The target is the large ribosomal subunit protein bL25 from Bacillota, a component of the bacterial ribosome. Its binding site is a largely helical surface where arginines surround a hydrophobic patch, with a strand and a loop along one side. The binder is a 78-residue minibinder.

Target sequence: MQAVLRAVPREPGHARRVRREGGIPAVLYGPSGNFPVRLDAREFHRLLASGRARGVLTVELVRDGQTRQLSAMVKELQWHPARGDLLHVDLFEVREDEPVRAVVPIALTGTEEAEKRGIVQHQLAELEIECLPRYIPPVVEADVANLPVGEEVRVKDLVVPPQVRVLNDPDEIVAVLLPPKELVDEEAQPEEAGEAAAAAPKTEGES

Starting binder sequence: SSEIRGEFIKFLKEIAGKLGSEELAELANEIREALKNYKGGYIPEVLRFYKQQIKKAKNEEEILELFKELLEVLKENQ

Co-folded model of the target and the binder:
Amino acid sequence: MQAVLRAVPREPGHARRVRREGGIPAVLYGPSGNFPVRLDAREFHRLLASGRARGVLTVELVRDGQTRQLSAMVKELQWHPARGDLLHVDLFEVREDEPVRAVVPIALTGTEEAEKRGIVQHQLAELEIECLPRYIPPVVEADVANLPVGEEVRVKDLVVPPQVRVLNDPDEIVAVLLPPKELVDEEAQPEEAGEAAAAAPKTEGES
Amino acid sequence: SSEIRGEFIKFLKEIAGKLGSEELAELANEIREALKNYKGGYIPEVLRFYKQQIKKAKNEEEILELFKELLEVLKENQ
């Protein structure tokens, strides 16, 4: 069952007031039109925490005591660059019977095993796909547990549901297992306990 | 990340200690355990939001509600 998100129409141009009152300014756009709306900040952050914000949502658009239901996806989240506050949400209306393009995260599995042999570099964090909204997977996994040093996982190696079409280049590299630095740089003195070097600061090594 | 989670748990425990609440301290430990198994995204952003909400809370009852809400949400995504 799809997650539900309540949206209330609003007048444009009052974004700061919306935020002060516990809301998030948003827009819902698509075949039914363009609707400036406000979302409840607490409700939306719970949705983010639940992991369902990357899938198809049922948006309940409340107008004059009437509720209209639309299917939508989060198209964009705008965050304040310094404070990290959520400034704005773009919601894009989807139809259940038409394929949509979506971006889903690629999660590496088996990294504990791989890190015993080298440095895991996560080069592609997200996969572009096309499928009916109901088939969008929340995540695509790439197993690196048995990946040999010097080898890589590519997009074509990923296991995806048969209803999902992958749009990325099949030869694009998802992850690489690099040789450990201790063989090349004796001046770095990591502990024998196998602490992974921070060779890929924005991938698996991001802590 | 691990550092962000640790700082958040430290914050929760400071709040529990300041208020002298054993219930909040217990909830902080349950939240720490739930975070270990959490598989959802947006953790830094969600924790930041709850930290802000806790700082704005008017009384211990609201803080307790926020701790319980966060714990429930984290447990649902495991």

In the starting design, the binder's helix 3 and the loop before it cover target H45, L48, A49, L77 and W79, while helix 4 lies against target R42 and R46. All structures here are modeled, so every effect on binding is a prediction, not a measurement. Each variant is compared with the parent, meaning the best design up to that point.

## Variant 1: E45D

E45D, in binder helix 3, is predicted to weaken binding. The parent's glutamate rests against target W79, whereas the aspartate variant cannot be placed reliably on the target. Aspartate keeps the charge but is one methylene shorter, so reach toward the indole ring may be what matters, though there is no dependable structure to confirm it. E45 stays.

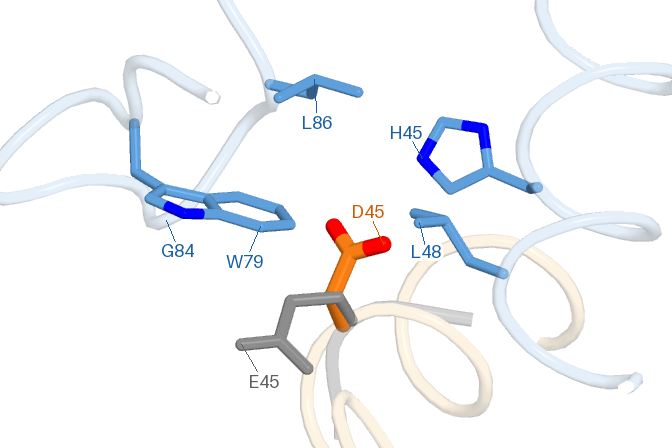
E45D near target H45, L48 and W79, with the old side chain in gray, the new one in orange and target residues in blue. Dashes in these pictures mark polar contacts in a single prediction; only those that persist from model to model count as bonds in the text.

## Variant 2: N59S

N59S leaves predicted binding essentially unchanged. The position lies in a binder loop, and neither asparagine nor serine makes a lasting contact with the target. An exchange of small polar residues away from the interface has little to act on, and it is not carried forward.

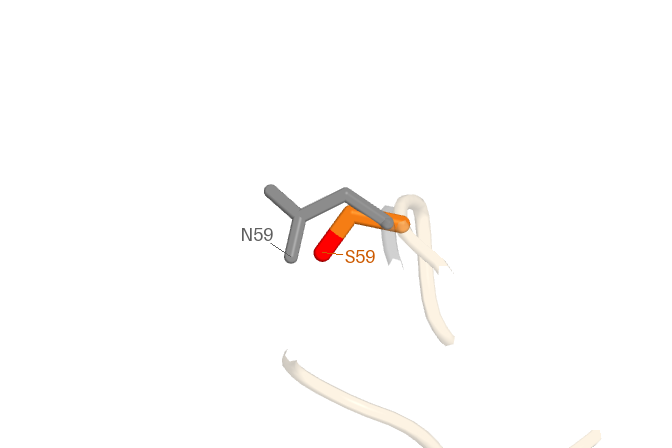
N59S on the binder, with no target residue near enough to be drawn.

## Variant 3: G41E

With G41E, the binder is predicted to bind far more tightly. The glycine, in the loop before helix 3, only grazes target L48. Glutamate forms a salt bridge with target R54, and this pairing of opposite charges, from a position that had no side chain, probably accounts for the gain. The G41E variant becomes the parent.

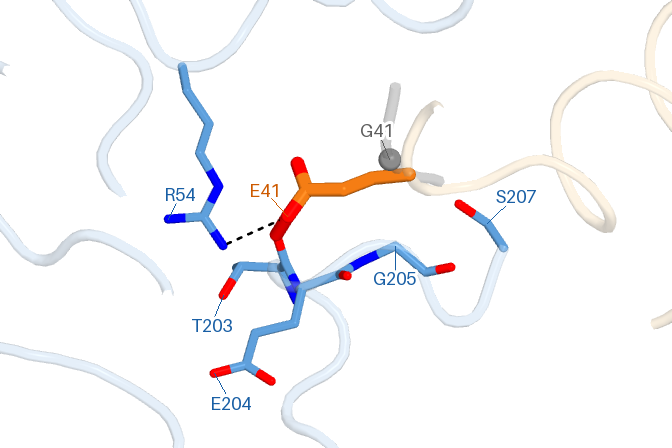
G41E with target R54 and nearby T203, E204, G205 and S207.

## Variant 4: Y42K

Y42K comes out far behind in the prediction. In the parent, this loop tyrosine nestles against target L48, L77 and W79, a hydrophobic group well suited to an aromatic ring. The lysine variant yields no trustworthy bound arrangement, so its contacts are unknown. A likely cost is the exchange of a broad ring for a flexible, charged chain that is hard to bury. The parent keeps Y42.

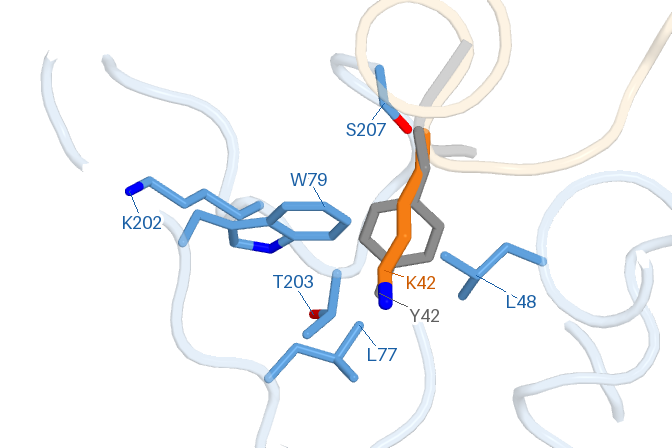
Y42K, superimposed on the parent's pose, beside target L48, L77 and W79.

## Variant 5: V73A

V73A, in binder helix 4, is predicted to strengthen binding. Valine touches target R46 and A49, while the smaller alanine sits against target A49 and S50. Elsewhere, the hydrogen bond from binder Q52 to target D85 is lost. One reading is that a lone methyl group lets helix 4 settle more comfortably against the target helix, which outweighs that bond. The parent is now G41E/V73A.

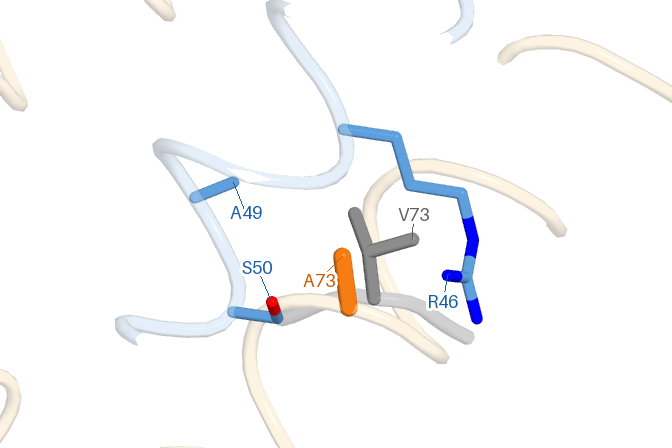
V73A facing target R46, A49 and S50.

## Variant 6: Q52E

Q52E comes out about level with the parent in the prediction. This helix 3 glutamine now only brushes target D85, and glutamate has no consistent partner at all. Binder V46 also loses its packing against target L48. An acid near D85 could be repelled, but the position seems too loosely engaged for that to matter. The mutation is not kept.

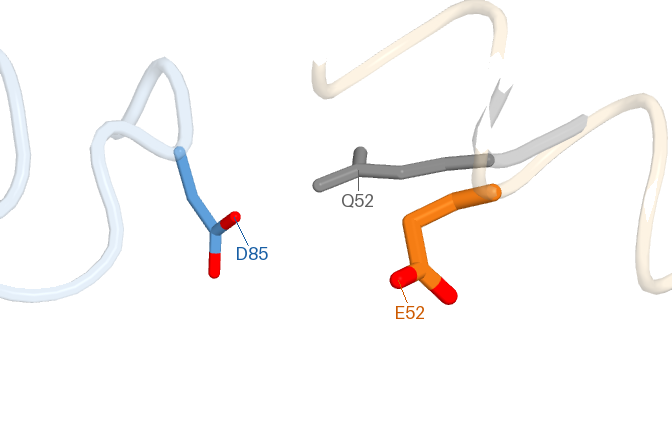
Q52E alongside target D85.

## Variant 7: A73L

The A73L variant is predicted to bind far more weakly. Leucine trades alanine's contacts with target A49 and S50 for R46 and A49, the pattern valine had. Binder R48 gains packing against target G84, and binder Q52 and N77 gain hydrogen bonds to target D85 and the A49 backbone, respectively. Binder L66, however, comes away from target R42.

The added contacts do not compensate. Changes this widespread suggest that bulk at position 73 shifts how the whole binder is seated. Alanine is retained.

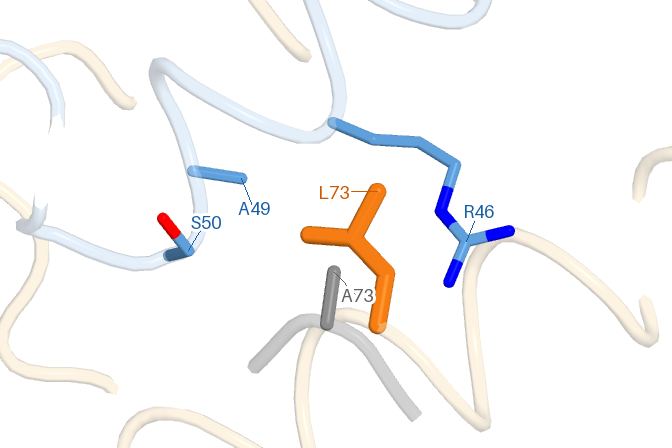
A73L next to target R46, A49 and S50.

## Variant 8: L66Q

L66Q falls behind the parent in the prediction. From helix 4, leucine lies against target R42, which glutamine scarcely reaches. Arginine offers a stretch of hydrocarbon as well as a charged tip, and a nonpolar neighbor probably makes better use of that surface than an amide does. L66 remains.

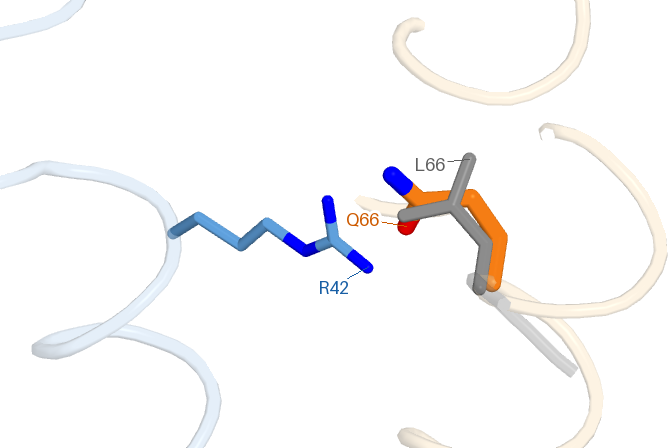
L66Q beside target R42.

## Variant 9: Y38I

Y38I makes no appreciable difference to predicted binding. The loop tyrosine donates a hydrogen bond to the backbone of target A49, while isoleucine has no hydroxyl and holds no stable contact. Binder Y42 also loses touch with target L48, but binder N77 picks up a hydrogen bond to the same A49 backbone. That replacement may explain why the loss is tolerated. The parent is unchanged.

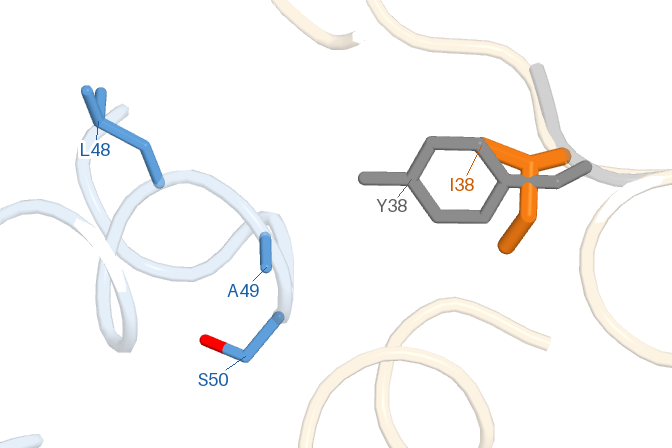
Y38I near target L48, A49 and S50.

## Variant 10: E76P

E76P, at the end of helix 4, is predicted to weaken binding. Glutamate forms a salt bridge with target R46 and leans on target S50, and proline does neither. Binder A73 also loses its packing with target A49 and S50, as does binder E69 with target R42, although binder E65 gains a salt bridge to that arginine. Proline lacks a backbone amide hydrogen, so it may distort the helix end in addition to removing the charge. E76 is kept.

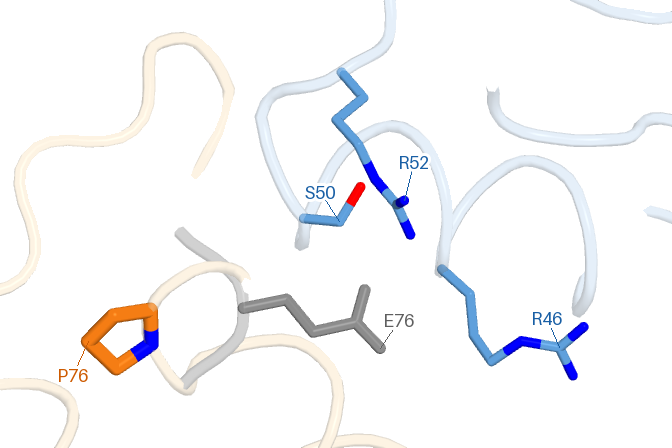
E76P with target R46, S50 and R52.

## Variant 11: F49L

With F49L in helix 3, the binder is predicted to bind more weakly. Phenylalanine spans target A41, R42 and H45, whereas leucine contacts target H45 and W79. New interactions appear nearby: binder Y50 and Q53 engage target H45, and binder Q52 hydrogen-bonds to the backbone of target R83. They apparently cannot replace a flat ring laid along the target helix, and F49 stays.

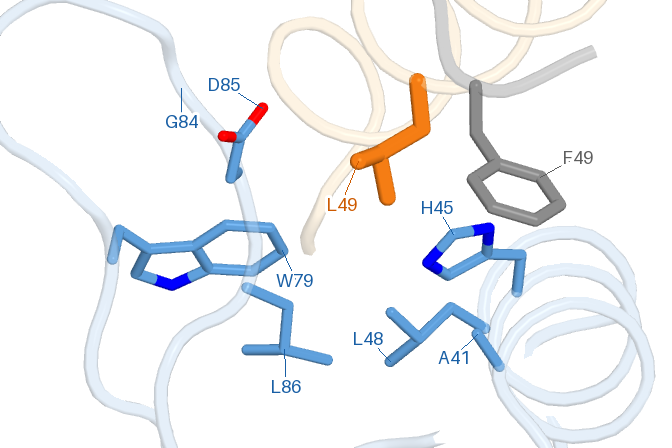
F49L among target A41, H45, L48 and W79.

## Variant 12: A73E

The prediction puts A73E far behind the parent. Alanine fits against target A49 and S50, but with glutamate the model finds no convincing complex. Although target R46 is nearby and might seem to invite an acid, the likelier effect is that a long, charged side chain is forced into a close-packed spot. The mutation is dropped.

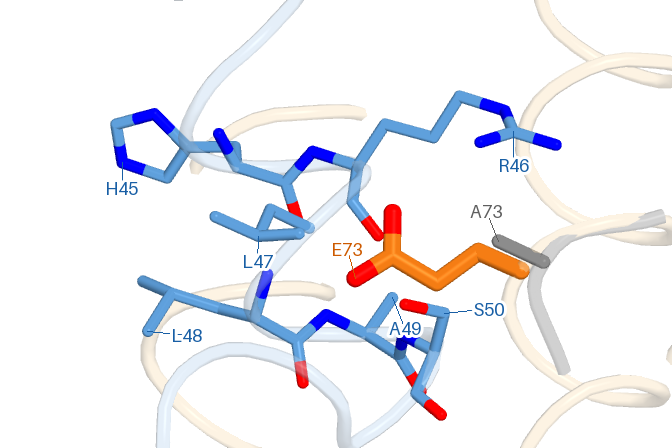
A73E, overlaid on the parent's pose, with target residues H45 through S50.

## Variant 13: A73I

A73I is predicted to weaken binding greatly. Like valine and leucine, isoleucine meets target R46 and A49 and lacks alanine's contact with S50. Binder R48 again gains packing with target G84, and binder Q52 regains its hydrogen bond to target D85. Leucine favors helices and also fares badly, so size is a better explanation than the β-branching of isoleucine and valine. The parent keeps A73.

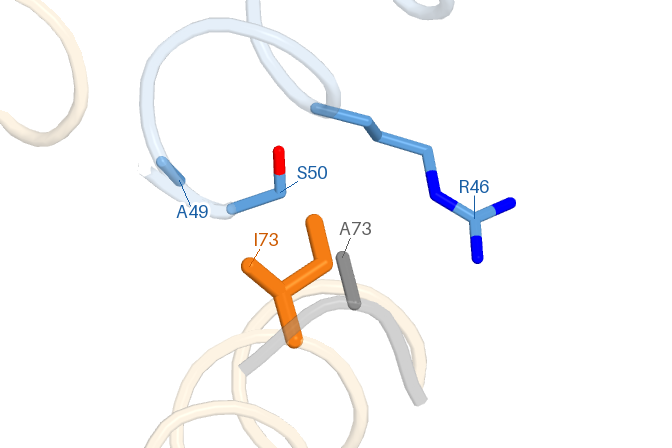
A73I opposite target R46, A49 and S50.

## Variant 14: L66K

The L66K variant is predicted to bind much more weakly. Where leucine packs against target R42, lysine brings a positive charge close to that arginine. Neutral glutamine costs less at this position, which suggests that repulsion adds to the loss of nonpolar contact. Leucine is retained.

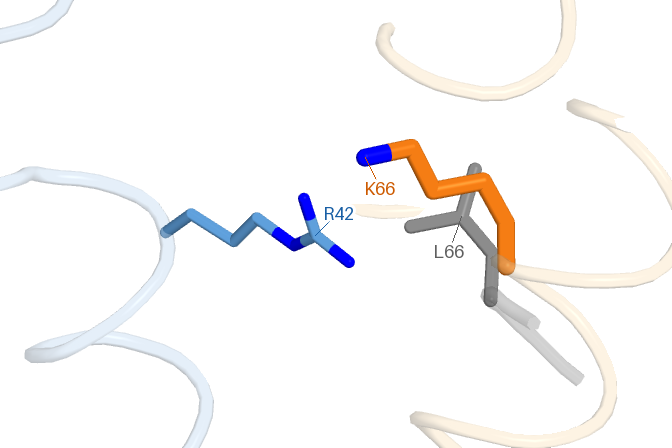
L66K next to target R42.

## Variant 15: F49S

F49S comes out far behind in the prediction and is not adopted. Serine removes the ring that covers target A41, R42 and H45, and the variant's placement on the target is too uncertain to interpret. Taken with the milder loss from leucine, this points to a need for a large hydrophobic surface here.

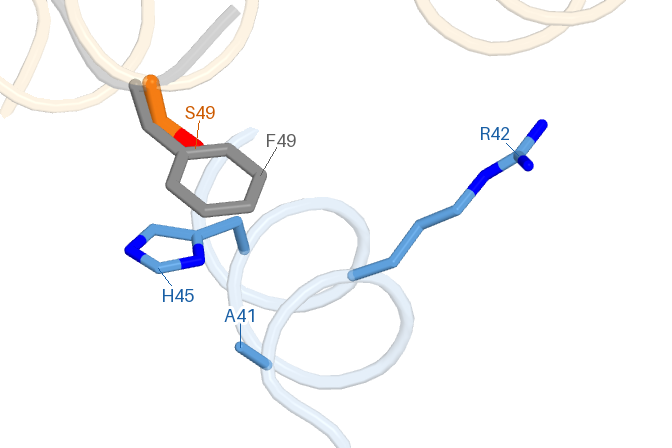
F49S with target A41, R42 and H45.

## The final design

The best design overall is G41E/V73A. It is predicted to bind far more tightly than the starting binder, and its interface is modeled with confidence.

Final binder sequence: SSEIRGEFIKFLKEIAGKLGSEELAELANEIREALKNYKGEYIPEVLRFYKQQIKKAKNEEEILELFKELLEALKENQ

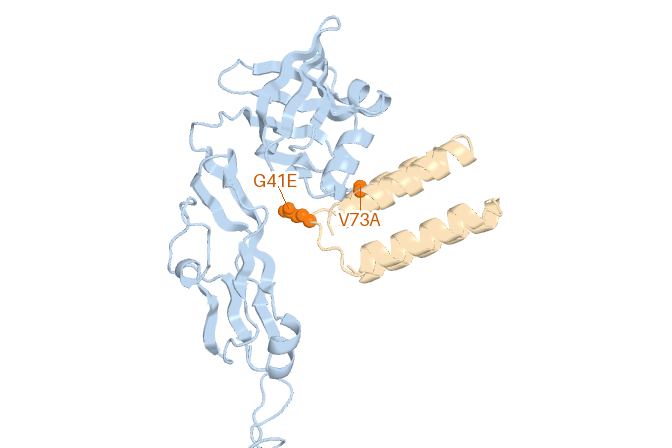
The whole final complex, with the target in pale blue, the binder in pale orange and the G41E/V73A side chains as orange spheres.

## What this target wants

The predictions favor aromatic side chains at the heart of the interface: binder Y42 against target L48, L77 and W79, and binder F49 across target A41, R42 and H45. Between them, binder E45 reaches target W79 and is preferred to the shorter aspartate. On helix 4, leucine suits position 66 beside target R42, and position 73 does best with alanine, the smallest residue tried against target A49 and S50.

Around this core, the models favor acids paired with the target's arginines. Binder E41 with target R54 is the clearest case, despite the like charge of target E126 nearby, and binder E76 pairs with target R46. Binder E69 bridges to target R42, but it is untested by mutation, as are the contacts of binder V46, R48 and N77. Binder positions 38, 52 and 59 each tolerate the one substitution tried.

The changes to avoid in the binder, according to the predictions, are added bulk at 73, a polar or especially a positive residue at 66, loss of the ring at 42 or 49, a shorter acid at 45 and proline at 76. Extra hydrogen bonds at the rim do not appear to make up for a poorer fit at these positions.